# Side-chain swaps in a minibinder against NosL

The target is NosL from Cardiobacterium.

Target sequence: MKTLITPLALALLLTACGDDKPTAAAEPVATIPTDARDYFNQMGVSDTGGSKGQVRRSDNGETLWFDSVRTTLTYLRLPETANQPLTAWVSAHDNAAQWLAVNDAWYVHTPEAPQLIGKDDYFPFADKAAAEKFAGEHQGKILRASDISEQELQL

Starting binder sequence: QPRRYFSPEKMKRILRRFKERKKRIEANPKALDPEAKRYKQALKQAMKKLEKNPDDEETFIELIKYYMQFIIYVLRRKAQ

Here is the predicted structure of the unmutated complex.
């Protein structure tokens, strides 16, 4: 009994000893559920191409899905959410299985991007050099999330 | 891009979801301010055009835009 409980139960019991580290950062959900829908437009996330987004709400643990970088960033900039501890990811353009923290990605914006809804979208990359190559190939410019204003996101 | 993104059946399902969500948001009295009504009017006009021509993907894409403008406006106003 002591040996079976000691590692885990002692960890739980030792939380009374003040080992209250901040909750570990959420991990992205690796696979987009087939029934995932964009929070704003309610379309299936897989109905369109391009990079996708996910946001983990810290208040209830819910994952919200977004069919584009634009809708992901729009959610993060809402006044209600901007002051909340949210964790958000976008899928890399050159590797759709790779989720990038929103603020760590290098974004390319280009006039040559395919458009589906309203304005064009942004192309996220993990590697700056990959973003630079893509931007050069498509007359794009490189941005960080902080460079993309709420005004730029308006439809 | 000349290709089609949405079948008529998919557009119909998405439109039904938009109507249901719009109805729930409109139950909040704060969603009825004059500027919200302006966004709602644009959305209503696009919905009427689509009802007359259900295969009109261009109007459907505009409807998505107006729907998003309305939802985002109301959500921004509620937070303030």
């Amino acid at each position: 009994m002591k040996t079976l409980i000691t590692p885990l139960a002692l960890a739980l019991l030792l939380t009374a000893c003040g080992d209250d580290k901040p909750t570990a950062a959420a991990e992205p959900v690796a696979t987009i559920p087939t029934d995932a829908r964009d929070y704003f437009n309610q379309m299936g996330v897989s109905d369109t191409g391009g990079s996708k987004g996910q946001v983990r709400r810290s208040d209830n643990g819910e994952t919200l899905w977004f069919d584009s970088v634009r809708t992901t960033l729009t959610y993060l900039r809402l006044p209600e959410t901007a002051n909340q501890p949210l964790t958000a990811w976008v899928s890399a353009h050159d590797n759709a299985a790779q989720w990038l923290a929103v603020n760590d990605a290098w974004y390319v914006h280009t006039p040559e991007a395919p458009q589906l809804i309203g304005k064009d979208d942004y192309f996220p990359f993990a590697d700056k050099a990959a973003a630079e190559k893509f931007a050069g190939e498509h007359q794009g410019k490189i941005l960080r999330a902080s460079d993309i204003s709420e005004q730029e996101l308006q439809l | 891009q000349p290709r089609r993104y949405f079948s008529p059946e998919k557009m119909k399902r998405i439109l039904r979801r938009f109507k249901e969500r719009k109805k729930r948001i409109e139950a909040n009295p704060k969603a009825l301010d004059p500027e919200a009504k302006r966004y709602k009017q644009a959305l209503k006009q696009a919905m009427k055009k689509l009802e007359k021509n259900p295969d009109d993907e261009e109007t459907f894409i505009e409807l998505i835009k107006y729907y998003m403008q309305f939802i985002i406006y109301v959500l921004r106003r509620k937070a303030q």

All structures and effects on binding described here come from computer prediction, not from laboratory measurement.

## 1. R24E

If R to E at position 24 is introduced, the predicted verdict for binding is improvement. Neither side chain at this first-helix position keeps up any contact with the target, so the interface offers no direct explanation. Trimming the binder's abundant positive charge might help, but that is a guess. This candidate becomes the parent.

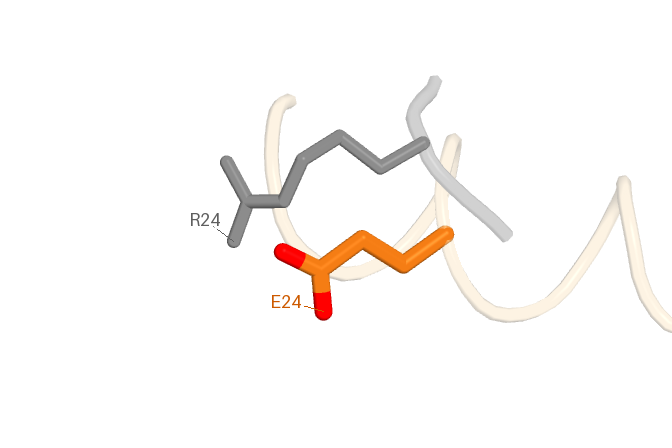
R to E at position 24, with no target residue near enough to draw; in the close-ups, the old side chain is gray, the new one orange and target residues blue. Dashes in these pictures mark polar contacts in a single prediction; only those that persist from model to model count as bonds in the text.

## 2. R21E

Here R to E at position 21 sharply lowers predicted binding. In the parent, R21 reaches from the first helix to lie against target Y39 and hydrogen bond to it. The shorter, acidic glutamate does neither. The binder shifts, and its K78 replaces its K30 as the salt-bridge partner of target E80. Losing the hold on Y39 is the likely cause, and the parent keeps R21.

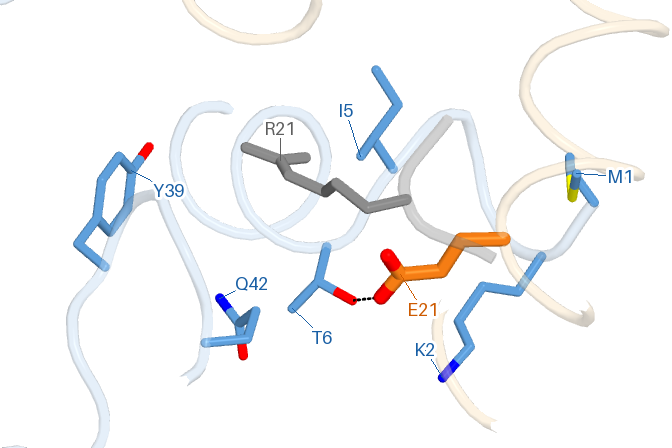
R to E at position 21, with target residues including Y39 and Q42.

## 3. Y5M, I61V, I64Q

When Y to M at position 5, I to V at 61 and I to Q at 64 are introduced, the modelled complex is weaker. M5, in the opening loop, still meets target L116 and adds Q115. In the third helix, V61 leaves target L116 and only grazes I117, while Q64 keeps I117 but gives up M43. Smaller or more polar side chains plausibly cover this greasy patch less well, though no single swap can be blamed. The parent stands.

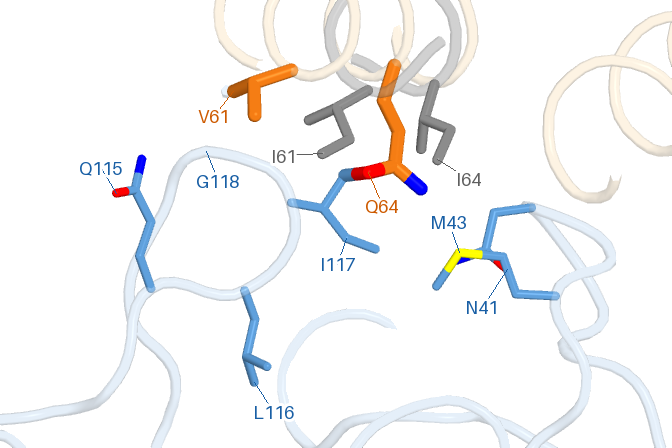
I to Q at position 64 and I to V at 61, near target M43, L116 and I117.

## 4. K10R, F18Y, R21Y

The outcome of K to R at position 10, F to Y at 18 and R to Y at 21 is a large predicted loss of binding. These first-helix sites previously supplied a salt bridge to target D47, packing against N41 and Q42, and a hydrogen bond to Y39. The candidate has no reliable pose, so its new contacts cannot be read. Candidate 2 makes the removal of R21 a suspect. None of the swaps is kept.

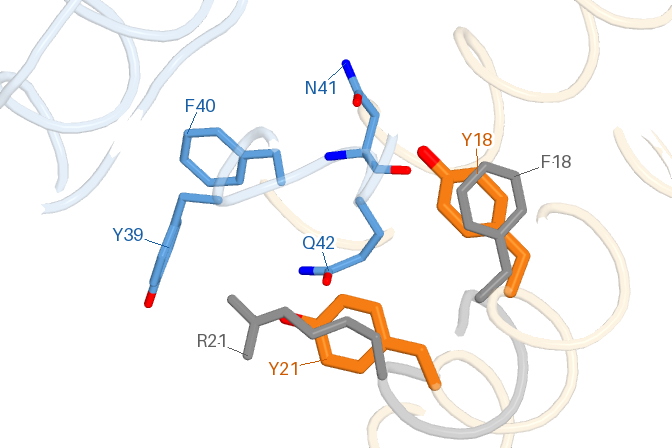
R to Y at position 21 and F to Y at 18, beside target Y39, F40, N41 and Q42.

## 5. Y67N

One would expect the variant with Y to N at position 67 to bind more weakly than the parent. Y67, on the third helix, rests against target N41 and hydrogen bonds to the backbone of F40. Asparagine can form hydrogen bonds too, but here it makes only a glancing contact with N41. The site seems to need the reach and broad face of the ring, so Y67 stays.

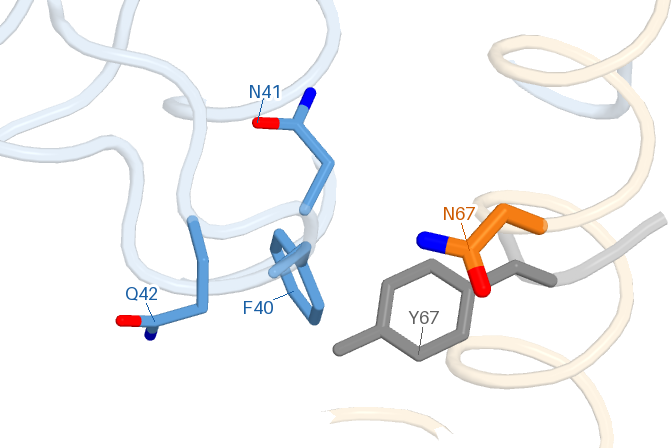
Y to N at position 67, next to target F40, N41 and Q42.

## 6. I61M

If I to M at position 61 is introduced, the computed verdict is essentially no change in binding. Methionine sits against target L116 just as isoleucine does, which suggests that either nonpolar side chain can serve there. With no clear gain, the parent keeps I61.

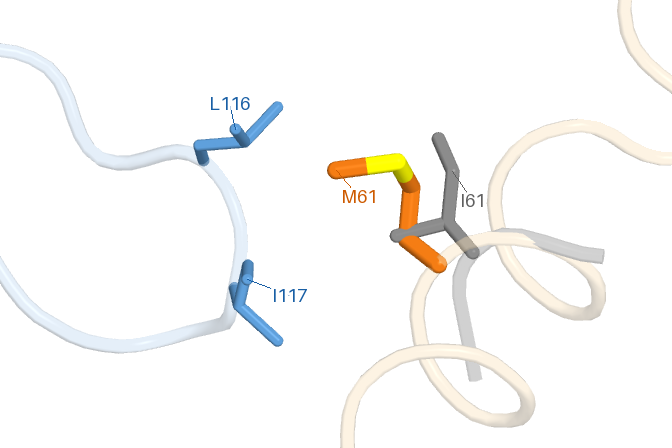
I to M at position 61, with target L116 and I117.

## 7. I14M, R17L, L75V

Here I to M at position 14, R to L at 17 and L to V at 75 together lower predicted binding. M14 preserves the contact with target M43. L17 removes a positive charge from beside target R37, which sounds helpful, but it also loses Q42. Near the end of the third helix, V75 only brushes target L78, where leucine had settled against it. Binder R21 lets go of target Y39 as well. These losses may add up, and the candidate is dropped.

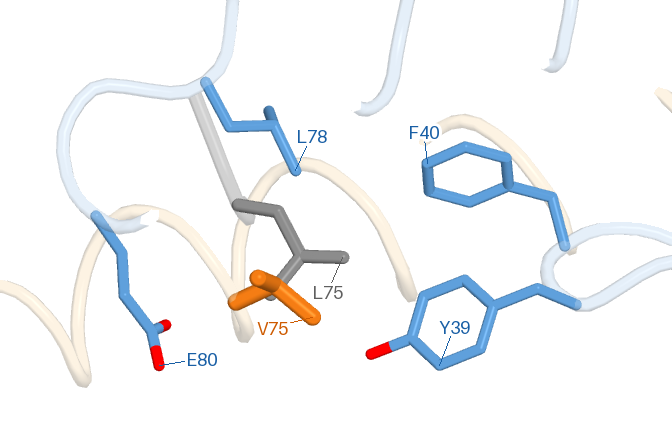
L to V at position 75, among target Y39, F40, L78 and E80.

## 8. K10F, Q69N, L75V

When K to F at position 10, Q to N at 69 and L to V at 75 are introduced, the predicted complex is much weaker. In the parent, these residues pair with target D47, hydrogen bond to the backbone of L155 and lean on L78, respectively. Phenylalanine cannot form a salt bridge, and the other two replacements are shorter. Without a dependable pose, though, there is no telling which matters most. The parent is unchanged.

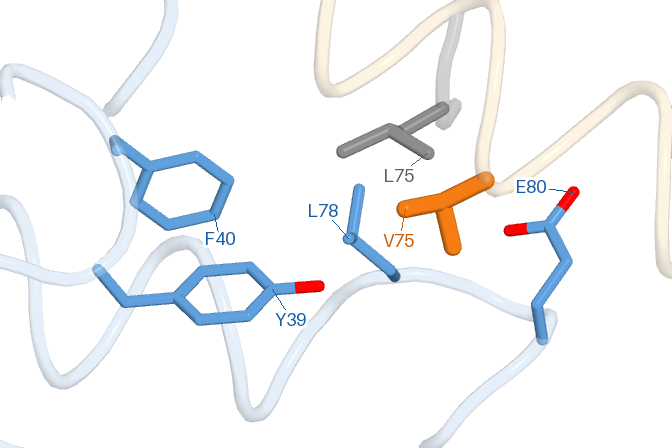
L to V at position 75, shown with target Y39, F40, L78 and E80.

## 9. K78W

The outcome of K to W at position 78 is a loss of predicted binding. Neither residue, in the binder's closing loop, has a lasting target contact. Elsewhere, binder R21 stops packing against target Y39 and binder K30 loses its salt bridge to target E80. The effect may be indirect, since the local contacts do not account for it. K78 stays.

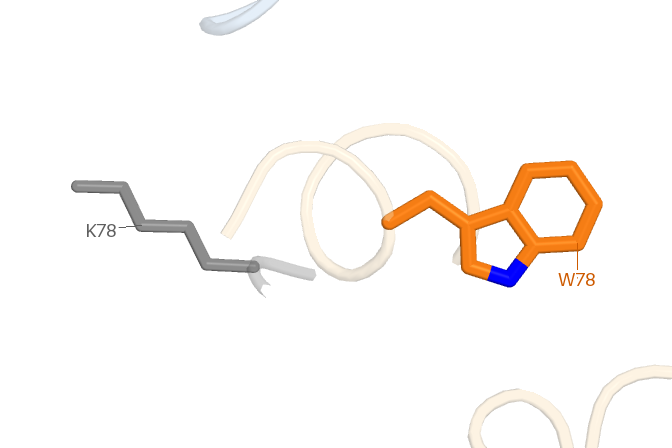
K to W at position 78, with the old binder overlaid on the new pose and no target residue in drawing range.

## 10. I64L

One would expect the variant with I to L at position 64 to bind about as tightly as the parent. Isoleucine touches both target M43 and I117, while leucine keeps only I117. The site apparently tolerates a different shape when size and nonpolar character are preserved. The parent retains I64.

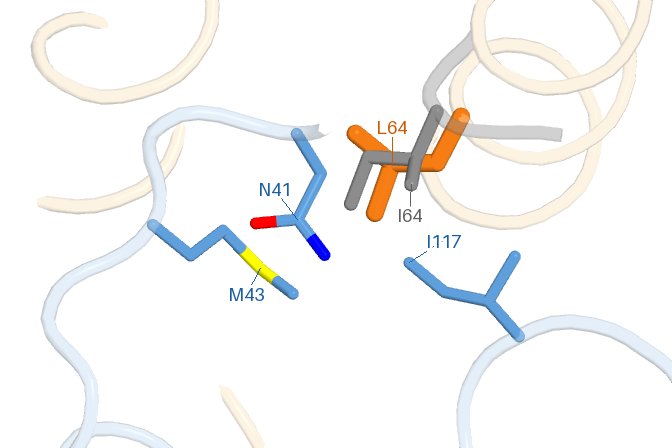
I to L at position 64, near target N41, M43 and I117.

## 11. K10L, I72M, L75A

If K to L at position 10, I to M at 72 and L to A at 75 are introduced, the predicted verdict is severe impairment. L10 still touches target D47, but binder R13 takes over the salt bridge. M72 keeps isoleucine's contacts with target F40 and T74, whereas the tiny A75 no longer reaches L78. Binder Y5, F6 and F18 also lose contacts, so the interface seems to loosen well beyond the swapped sites. All three swaps are discarded.

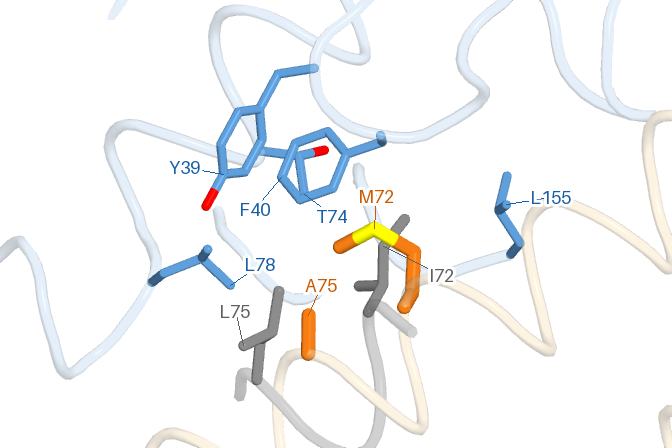
I to M at position 72 and L to A at 75, with target Y39, F40, T74, L78 and L155.

## 12. R21E, I61Q, K78E

Here R to E at position 21, I to Q at 61 and K to E at 78 greatly lower predicted binding. No trustworthy pose emerges. The first swap removes the arginine that held target Y39, and the second puts a polar group where isoleucine met target L116. The swap at 21 was very damaging alone in candidate 2, so it could be enough to explain this result. The parent carries on.

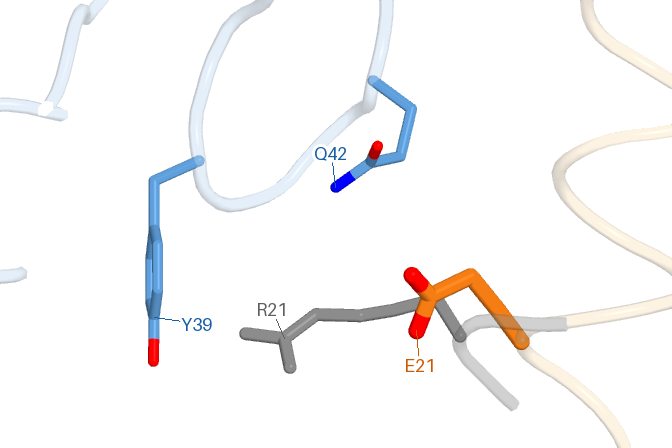
R to E at position 21, overlaid on the parent's pose, with target Y39 and Q42.

## 13. K10Y

When K to Y at position 10 is introduced, the modelled complex is tighter. The lysine's salt bridge to target D47 gives way to a hydrogen bond from tyrosine, whose ring also lies against target M43. Tyrosine probably suits the spot because it serves both neighbours, with a hydroxyl for the acid and a nonpolar face for the methionine. The phenylalanine and leucine tried earlier lack that hydroxyl, although both came with other swaps. This candidate becomes the parent, carrying E24 and Y10.

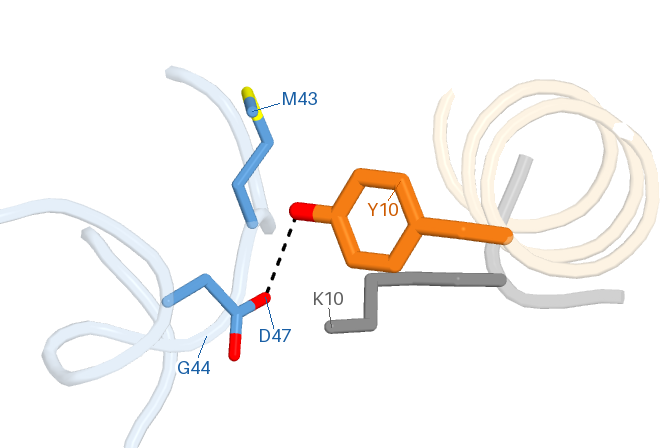
K to Y at position 10, beside target M43, G44 and D47.

## 14. R4Y, R17K, L75K

The outcome of R to Y at position 4, R to K at 17 and L to K at 75 is a predicted loss of binding. In the opening loop, Y4 finds target T48, where arginine had no regular partner. K75 keeps target L78 and trades F40 for a salt bridge to E80. K17 remains near the like charge of target R37, yet loses arginine's packing and backbone hydrogen bond with Q42. That loss may outweigh the new contacts, but the swaps are not separated here. The parent stands.

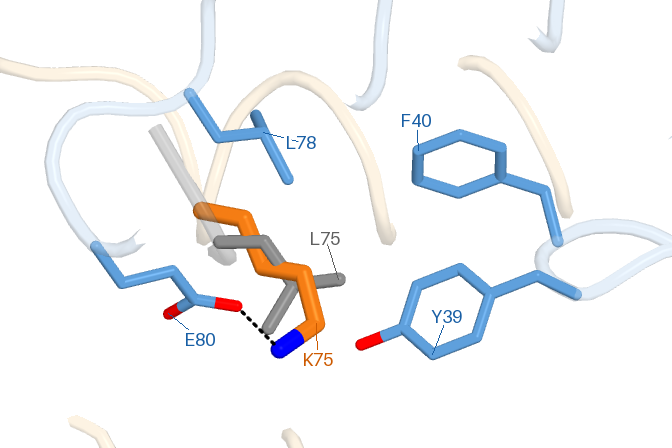
L to K at position 75, with target Y39, F40, L78 and E80.

## 15. Y10R, Y67S, R77L

One would expect the variant with Y to R at position 10, Y to S at 67 and R to L at 77 to bind far more weakly than the parent. R10 forms a salt bridge and a backbone hydrogen bond with target D47 but gives up M43. S67 loses both target F40 and N41, and L77 drops a faint contact with P79 and E80. Removing both tyrosines is the likely problem, in line with candidates 5 and 13. Nothing is carried forward.

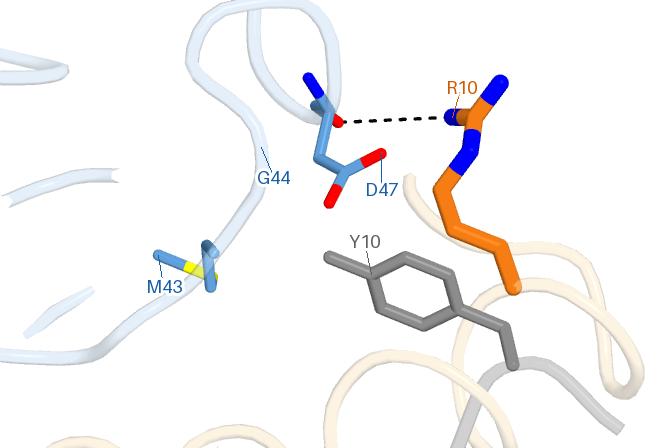
Y to R at position 10, near target M43, G44 and D47.

## 16. R38E

If R to E at position 38 is introduced, the computed verdict for binding is impairment. This second-helix site has no persistent target contact with either residue. The salt bridge from binder K30 to target E80 disappears, but the contacts give no clear reason why. The same charge reversal was favored at position 24, so simply making the binder less positive is no general recipe. R38 stays.

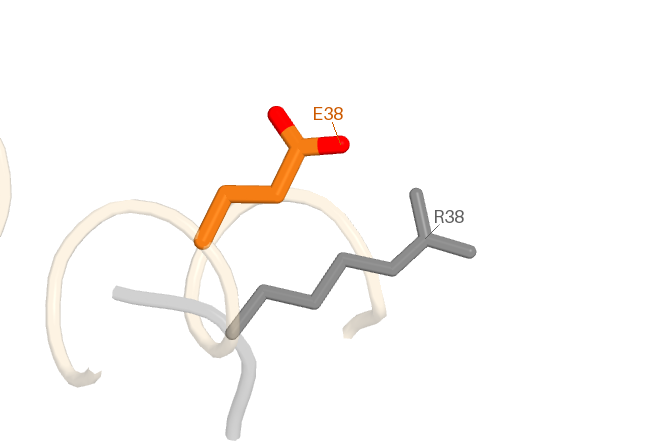
R to E at position 38, with no target residue close enough to show.

## 17. R4Y, F18Y, L75K

Here R to Y at position 4, F to Y at 18 and L to K at 75 raise predicted binding. Y4 takes over target L116 from binder Y5. Y18 keeps phenylalanine's packing on target N41 and adds a hydrogen bond to its backbone. K75 leaves target F40 but lies along L78 and Y39, hydrogen bonding to the latter. Meanwhile, binder R21 and Y67 lose their hydrogen bonds to the target backbone.

Candidate 14 shares the parent and two of these swaps, so the difference points to keeping R17, adding Y18, or both. All three swaps are kept.

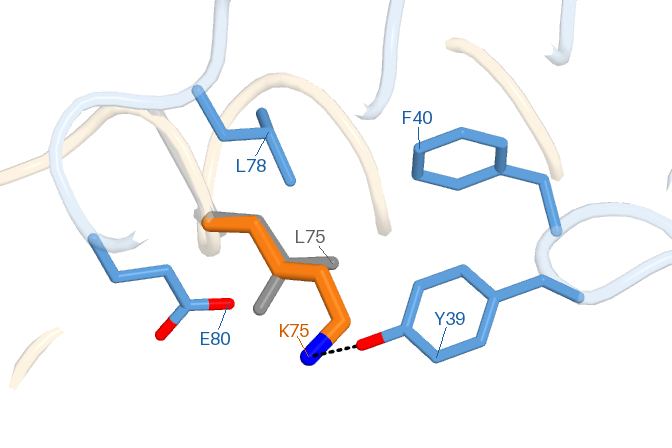
L to K at position 75, among target Y39, F40, L78 and E80.

## What NosL wants from a binder

Candidate 17 is the best design overall, with a confidently modelled interface and much stronger predicted binding than the start. It carries Y4, Y10, Y18, E24 and K75.

Final binder sequence: QPRYYFSPEYMKRILRRYKERKKEIEANPKALDPEAKRYKQALKQAMKKLEKNPDDEETFIELIKYYMQFIIYVKRRKAQ

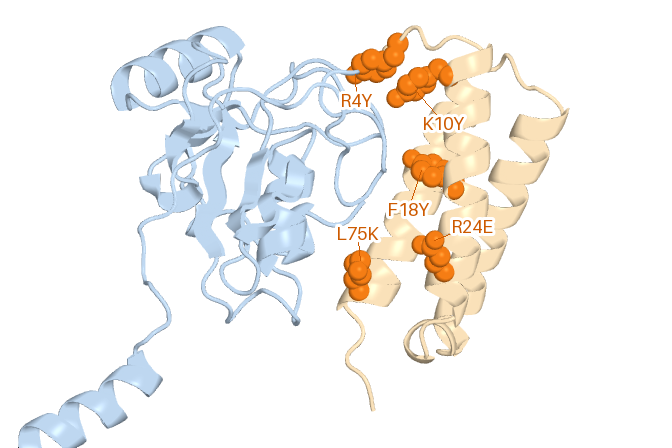
The whole final complex, with the target pale blue, the binder pale orange and side chains that differ from the start as orange spheres.

The predictions favor nonpolar cover for target M43, L116 and I117, supplied mainly by binder Y4, F6, I14, F60, I61, I64 and M68. Methionine at 61 or leucine at 64 is tolerated without gain. Where that patch meets target D47, they favor tyrosine at binder position 10, combining packing with a hydrogen bond.

Along the target loop from Y39 to Q42, they favor long or aromatic side chains that can hydrogen bond: binder R17, Y18, Y67 and K75, although Y18 and K75 were never tested alone. Binder I72 covers target F40 and T74, Q69 holds the backbone of target L155, and R76 pairs with target E150.

The predictions argue against glutamate at binder position 21, even though R21's hydrogen bond is gone in the final design, and against small polar residues at 67. Shrinking position 75 and replacing R17 also look risky, though these appear only in combined swaps. Sites with no target contact need individual testing, since glutamate is favored at 24, while glutamate at 38 and tryptophan at 78 both reduce predicted binding.